# A helical minibinder against pyridoxamine 5'-phosphate oxidase

A tryptophan on a β-strand was the most distinctive residue of the site on this target, a pyridoxamine 5'-phosphate oxidase from Dermatophilaceae. The site also took in a short helix and an acidic loop. The starting binder, a helical protein of 93 residues, approached it mainly through its first and fourth helices.

Target sequence: MSDSSVCLTDAQCWDLLASVEFGRLGYSRQGRVEVVPVNYVAQRLGVDEGRLLFRTAAGGKLMGACAGDVVFEVDEVGEERAWSVMVRGRARELGEREAREVEDLPLRPWFAGEKAHVVVIVPQEVSGRSFVLQRPWRRMKPAQVVPPRNPWG

Starting binder: MSKEELLKLLKKRRDRLIKFAPKKNDKVVEELYKLFKKKLEGEIDEESLKELKKALEKIKKKYGDEFTGVFLVFDSMYDKIKKNYEEEKKKKQ

Computed backbone of the complex, before any changes:
Amino acid sequence: MSDSSVCLTDAQCWDLLASVEFGRLGYSRQGRVEVVPVNYVAQRLGVDEGRLLFRTAAGGKLMGACAGDVVFEVDEVGEERAWSVMVRGRARELGEREAREVEDLPLRPWFAGEKAHVVVIVPQEVSGRSFVLQRPWRRMKPAQVVPPRNPWG
Amino acid sequence: MSKEELLKLLKKRRDRLIKFAPKKNDKVVEELYKLFKKKLEGEIDEESLKELKKALEKIKKKYGDEFTGVFLVFDSMYDKIKKNYEEEKKKKQ
Repeated sequence: MSDSSVCLTDAQCWDLLASVEFGRLGYSRQGRVEVVPVNYVAQRLGVDEGRLLFRTAAGGKLMGACAGDVVFEVDEVGEERAWSVMVRGRARELGEREAREVEDLPLRPWFAGEKAHVVVIVPQEVSGRSFVLQRPWRRMKPAQVVPPRNPWG
Repeated sequence: MSKEELLKLLKKRRDRLIKFAPKKNDKVVEELYKLFKKKLEGEIDEESLKELKKALEKIKKKYGDEFTGVFLVFDSMYDKIKKNYEEEKKKKQ
């Protein structure tokens, strides 16, 4: 059809989430929507399952996401293609035992000799799309300045 | 972005896919990694970019749509390499 984007399967989304380490966390605090950058690890739990993990300092602003609905988004925009993955779910702090089970993951440490809190995003929905970035002006000849002549039209 | 920075990014993304994505992906990830690494270690010009794109598309056909997530990662790497070349070409004009 004429759709320039394609929905990704959950497995494909988790492959993309695995490939990068930086995204954007959205959450609500006192009625305000906050969006903050986050270094994270995607922990795979199955072919089309996973969770997201990150560290935050005690009393850090990211602790405000805990026990609430969150959204996490990762994307890349290239010359010819882009993709975006969104994870909706709930954030919570890991307990002591759980934190020990993931301590060997490459989560960014917090300094000052304190053990940083580990936050998990438990997914409720994962969705993603890939986009074909169309550049119809590249197919135009100099005499064709009014309408672009692309096959999508 | 320098060639060294592109090689570092390529290795980082390969390493993350091997560690955090399913093992069934490992063959296609390694094949794509070796392809991109070899091209980045050589001279980047219009012909080598065309060759890289062709080889990438052949690997996509060889492995099929099951691995689209992996292909998107390497499509992104291709675009970064091409953009870097075009920017460096403009600086020399």

However plausible they seem, all the structures and binding effects described here were computed rather than measured. Each trial made one substitution in the template, meaning the best design up to that point, and was judged against it.

## Trial 1: L17T

Given L17T, the variant was expected to fall short of the template in binding the target. Leu17, on the binder's first helix, had rested against the target's Ser19, and with threonine no reliable pose emerged. Threonine is shorter, more polar and less suited to a helix, so it may have weakened either the contact or the helix presenting it.

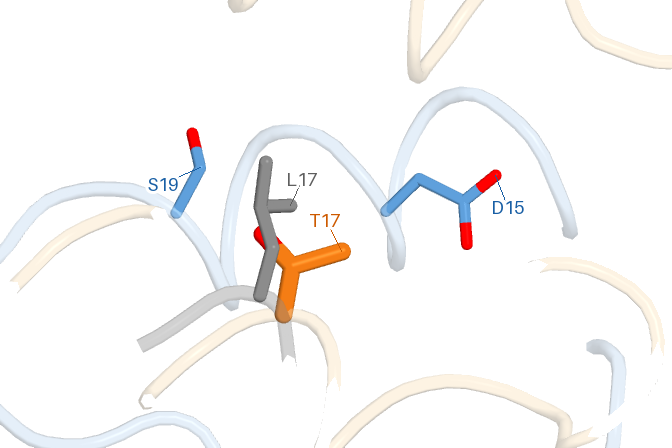
L17T near the target's Asp15 and Ser19, with the old side chain in gray, the new one in orange and target residues in blue. Here and below, any dashes link polar atoms that lie close in one sampled model; the text follows the consensus of the predictions, so the two can differ.

## Trial 2: R16N

For R16N, the predicted outcome was a loss of affinity. The binder's Arg16, also on the first helix, had hydrogen-bonded to the backbone of the target's Ala18 and Val20, lain along Ser19 to Glu21, and formed a salt bridge with Glu21. The asparagine variant could not be placed with confidence. A short, neutral amide probably could not replace arginine's reach and several hydrogen-bond donors.

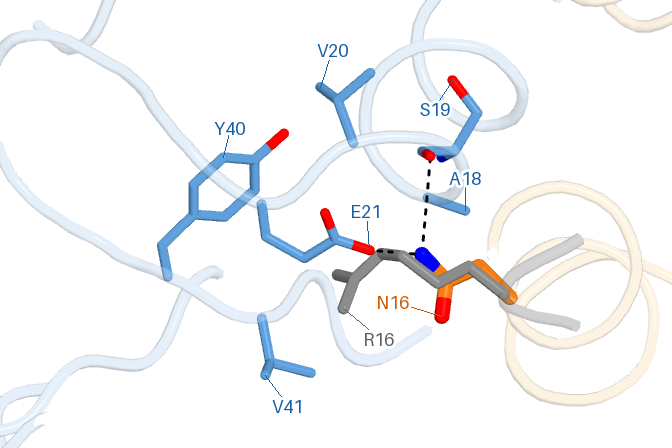
R16N beside target residues Ala18 to Glu21, Tyr40 and Val41.

## Trial 3: A21S

Our calculations indicated that A21S favored complex formation, and the variant became the template. In this binder loop, alanine and serine alike only grazed the target's Asp15, Ala18 and Arg44. A small hydroxyl could suit such partly charged surroundings, but the contacts did not explain the gain. The binder's Arg16 even lost its salt bridge to the target's Glu21.

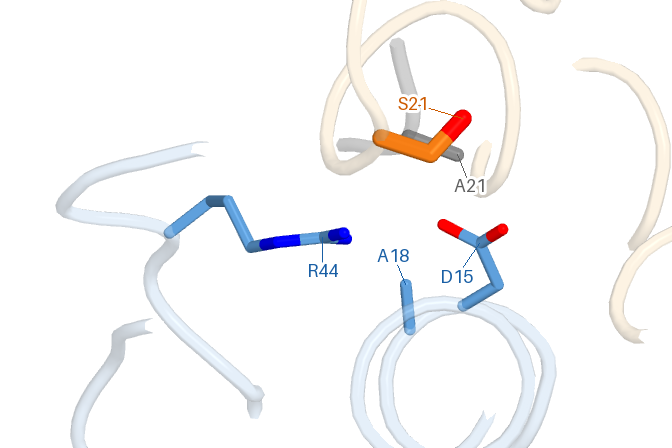
A21S with the target's Asp15, Ala18 and Arg44.

## Trial 4: V73A

In our computational screen, V73A was predicted to strengthen binding greatly, and it was carried forward. Val73, on the binder's fourth helix, had pressed against the target's Ser19, whereas alanine only brushed Leu16, Ser19 and Glu76.

The binder's Ser76 now packed against the target's Glu76 and hydrogen-bonded to Trp83, the strand tryptophan. The binder's Arg16 left the target's Ser19 and gained a hydrogen bond to the backbone of Tyr40. The branched valine may have been holding the surfaces apart, so that trimming it let its neighbors seat better.

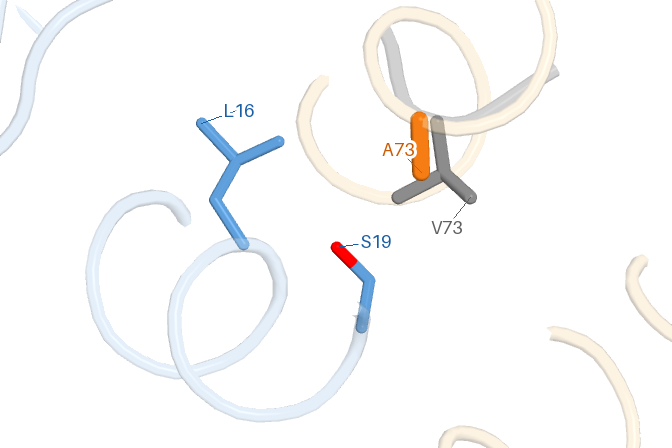
V73A opposite the target's Leu16 and Ser19.

## Trial 5: K54E

On the matter of K54E, predicted binding was essentially unaffected, and the template stood. Neither lysine nor glutamate at this position on the binder's third helix made lasting contact with the target, which probably explained why a reversal of charge mattered so little.

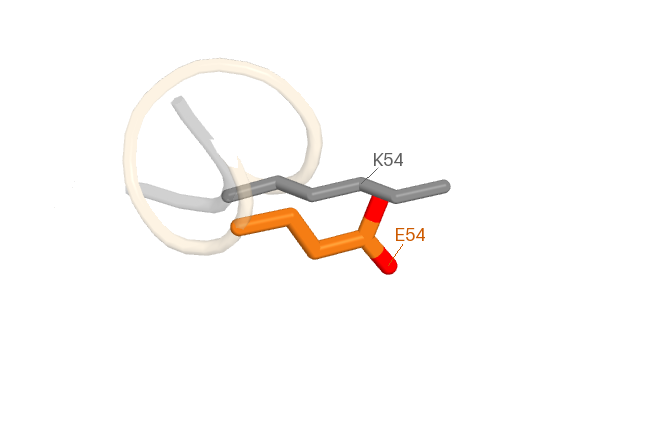
K54E, with no target residue close enough to be drawn.

## Trial 6: L72Y

When the L72Y variant was assessed, it was predicted to bind far less strongly than the template. Leu72, on the binder's fourth helix, had nestled against the target's Leu8, Leu16 and Ser130. Tyrosine left no dependable pose. Its long, rigid ring and polar tip were probably a poor fit for a largely nonpolar patch that accommodated leucine.

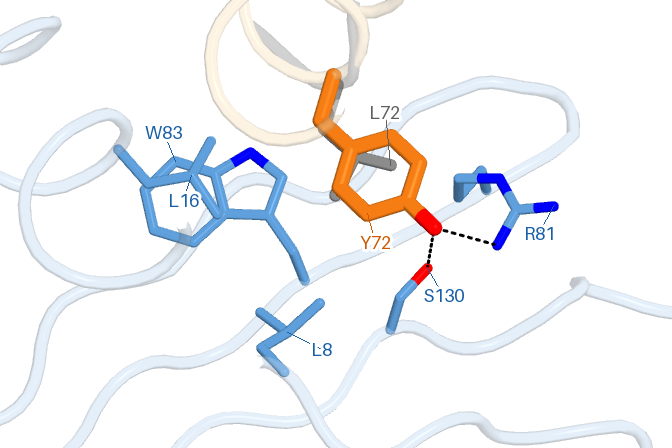
L72Y among the target's Leu8, Leu16, Arg81, Trp83 and Ser130.

## Trial 7: P22S

Given P22S, the variant was expected to roughly equal the template, and it was not adopted. The binder's loop residue Pro22 had leaned on the target's Arg44, while serine only skimmed Arg44 and Asp15. The binder's Ser21 gained packing against the target's Asp15, and the backbone of binder Asp65 bonded to target Gln12. These gains may have offset a modest loss.

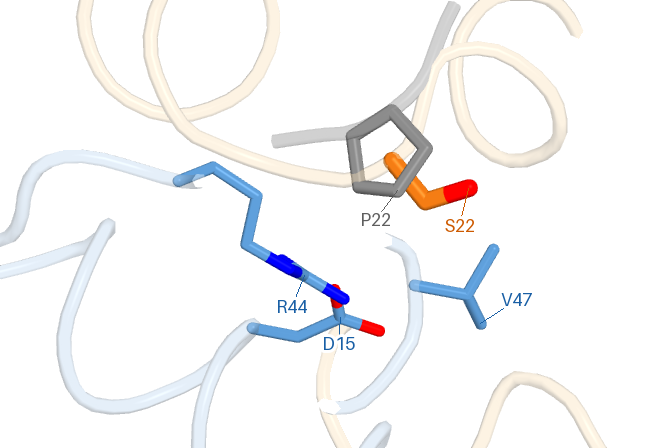
P22S near the target's Asp15, Arg44 and Val47.

## Trial 8: N25Y

For N25Y, the predicted outcome was a large loss of affinity. Asn25, on the binder's second helix, had hydrogen-bonded to the target's Asp15, whereas tyrosine merely lay against it. Despite a few new contacts elsewhere, the binder lost the bond from its Arg16 to the target's Ala18 backbone, along with packing on the target's Arg44 and Leu8. The ring apparently both removed a polar contact and disturbed the wider fit.

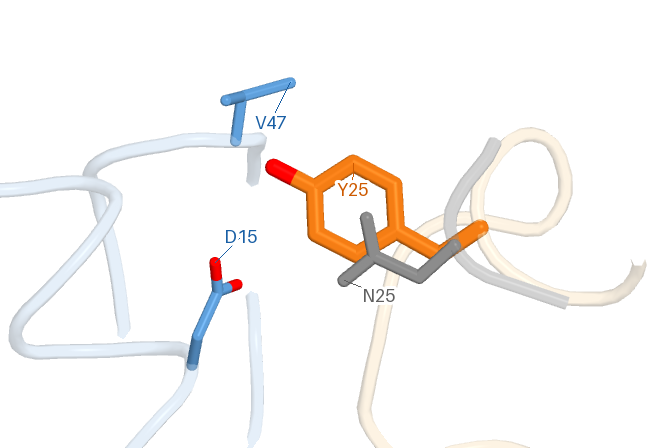
N25Y with the target's Asp15 and Val47.

## Trial 9: N25M

Our calculations indicated that N25M strongly disfavored complex formation. Methionine hardly reached the target's Asp15, and new packing between the binder's Pro22 and the target's Val47 did not compensate. Since a rigid and a flexible replacement had both dropped the hydrogen bond and both fared much worse, the position seemed to need a compact donor facing the carboxylate.

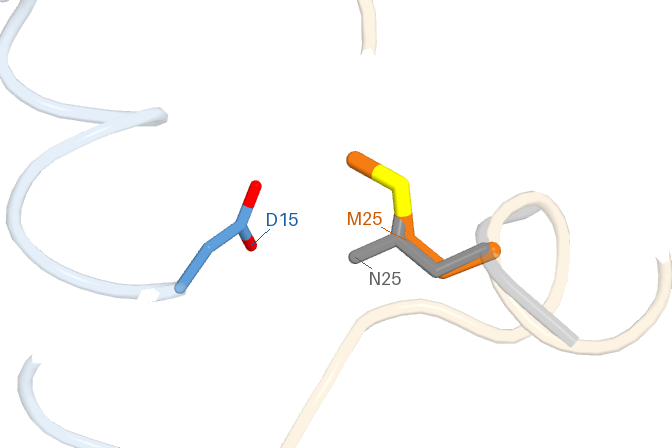
N25M near the target's Asp15, with the old binder laid onto the new pose.

## Trial 10: K82R

In our computational screen, K82R was predicted to leave binding about unchanged, so lysine stayed. On the binder's fourth helix, Lys82 had formed a salt bridge with the target's Glu79, but arginine found no steady partner. The bridge from binder Lys53 to target Glu80 also disappeared. Both pairs probably contributed little, as is common for salt bridges exposed to water.

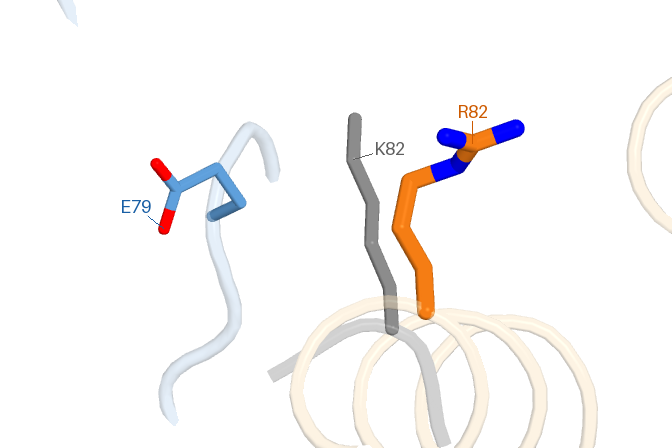
K82R and the target's Glu79.

## Trial 11: F20Y

On the matter of F20Y, modelled binding was scarcely affected, and the template was kept. Phe20, on the binder's first helix, had packed against the target's Ala18, Val41, Leu105 and Pro106, with a backbone hydrogen bond to Arg44. Tyrosine retained only the Ala18 and Val41 contacts. Keeping an aromatic ring on that nonpolar pair may have been enough.

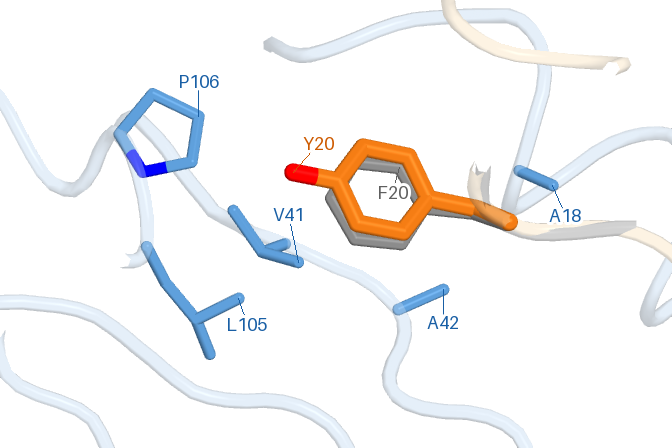
F20Y against the target's Ala18, Val41, Ala42, Leu105 and Pro106.

## Trial 12: D79W

Assessed next, the D79W variant was predicted to bind more strongly than the template, and it took the template's place. Asp79, on the binder's fourth helix, had packed only on the target's Gly78. Tryptophan spread across Val77, Gly78, Glu79, Arg135 and Arg138 of the target. The broad indole probably suited both the loop surface and the arginines, and removing a negative charge beside an acidic loop may also have helped.

The binder's Ser76 gained a hydrogen bond to the target's Val77 backbone. Binder Lys53 and Glu86 formed salt bridges with target Glu79 and Arg138, respectively, while binder Asp75 lost its bridge to target Arg81.

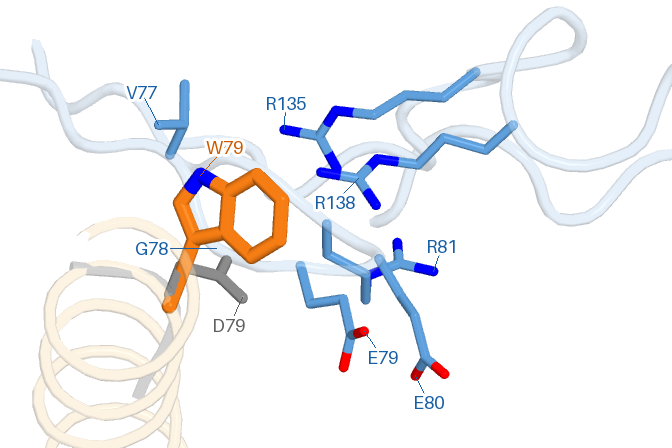
D79W beside target residues Val77 to Arg81, Arg135 and Arg138.

## Trial 13: S76M

Given S76M, the variant was expected to bind less well than the template. Ser76, on the binder's fourth helix, had hydrogen-bonded to the target's Glu76, Trp83 and Val77 backbone. Methionine packed against Glu76, Arg81 and Trp83 but made none of those bonds. The added nonpolar contact apparently could not repay the loss of a small, well-placed hydroxyl.

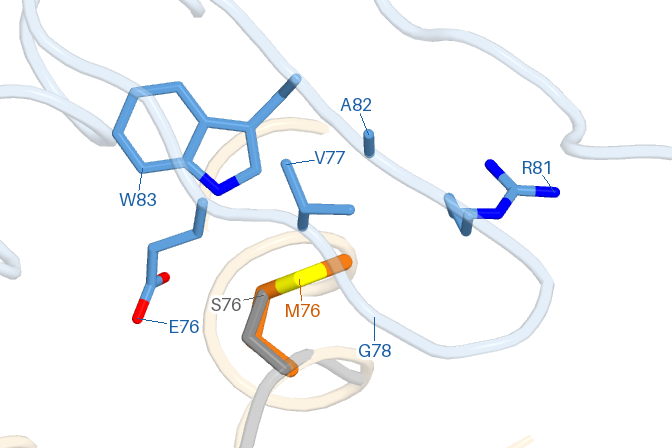
S76M among the target's Glu76, Val77, Gly78, Arg81 and Trp83.

## Trial 14: L9E

For L9E, the predicted outcome was reduced affinity. Neither residue at this position on the binder's first helix touched the target steadily, although the binder's Arg16 lost its bond to the target's Tyr40 backbone. Glutamate may have unsettled the binder's own packing, but the contacts left the cause unclear.

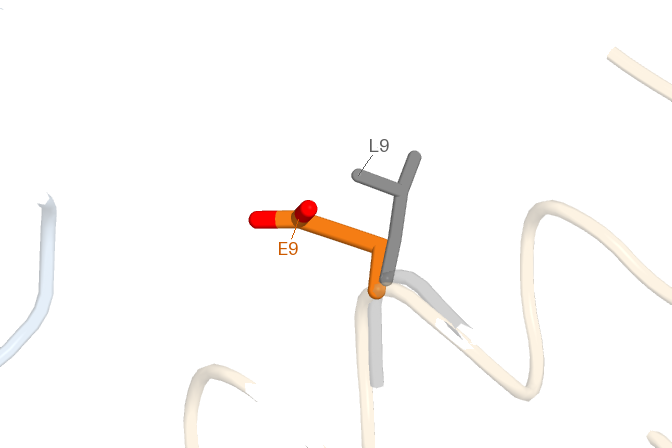
L9E, with no target residue near enough to be drawn.

## Trial 15: T68E

Our calculations indicated that T68E was roughly neutral toward complex formation, and threonine was retained. Thr68, on the binder's fourth helix, had packed against the target's Gln12, which glutamate only grazed. The backbone of the binder's Asp65 gained a hydrogen bond to that same glutamine, perhaps making up the difference.

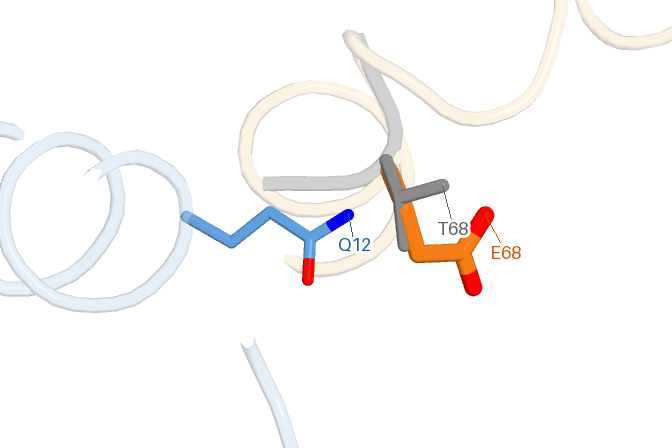
T68E next to the target's Gln12.

## Trial 16: K12G

In our computational screen, K12G was predicted to leave binding much as it was, and the template stood. Lys12, on the binder's first helix, had packed against the target's Glu21 and formed a salt bridge with it, and glycine did neither. The binder's Arg16 exchanged its backbone partners on the target, Ala18, Val20 and Tyr40, for Ser19. The salt bridge thus seemed dispensable, and the arginine able to find an alternative hold.

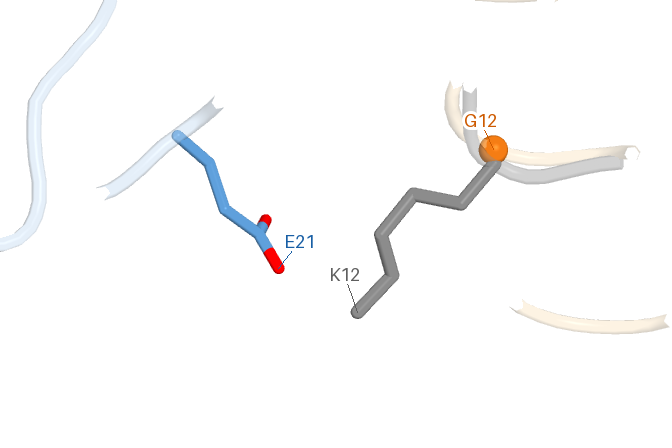
K12G and the target's Glu21.

## Trial 17: I44V

On the matter of I44V, predicted binding suffered, and isoleucine was kept. This binder loop position had no steady target contact in either form. Elsewhere, binder Leu72 lost its packing on target Leu8, while binder Arg13 gained contact with target Ser19. A small shift within the binder was conceivable, but no direct contact accounted for the loss.

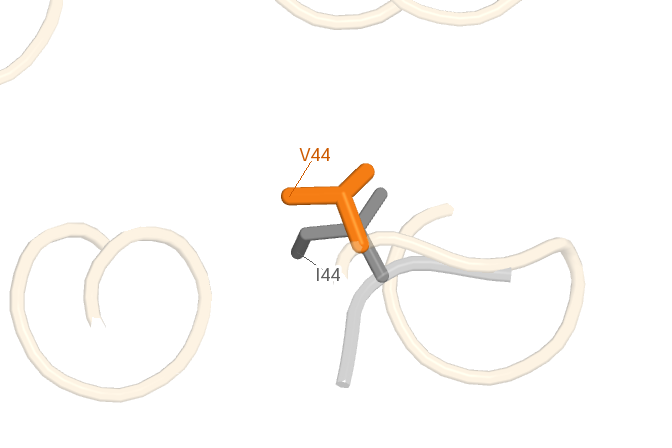
I44V, with no target residue close enough to be shown.

## The resulting design

The best design overall carried A21S+V73A+D79W. It was predicted to bind far better than the starting binder, and its interface was modelled with confidence.

Final binder: MSKEELLKLLKKRRDRLIKFSPKKNDKVVEELYKLFKKKLEGEIDEESLKELKKALEKIKKKYGDEFTGVFLAFDSMYWKIKKNYEEEKKKKQ

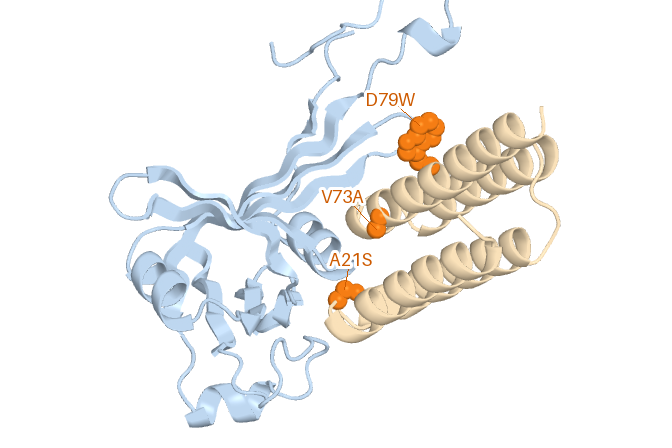
The whole final complex, with the target in pale blue, the binder in pale orange and the side chains that differ from the start as orange spheres.

## What the target wants from a binder

On the binder's fourth helix, the predictions favored leucine at 72 against the target's Leu8 and Leu16, and a small alanine at 73 opposite Ser19. They also favored serine at binder position 76, bonding to the target's Glu76, Trp83 and Val77 backbone, and tryptophan at 79, spanning the acidic loop and nearby arginines.

Elsewhere on the binder, they favored arginine at 16 to reach the target's backbone, leucine at 17, and serine over alanine at 21. Asparagine at 25 supplied a hydrogen bond to the target's Asp15, and either phenylalanine or tyrosine served at binder position 20. Binder positions 12, 22, 54, 68 and 82 tolerated the one replacement tried at each.

The changes to avoid, by these predictions, were added bulk at binder positions 25, 72 and 76, a return to valine at 73, and shorter side chains at 16 and 17. The binder's Leu9 and Ile44 were also best left alone, even though neither made steady contact with the target.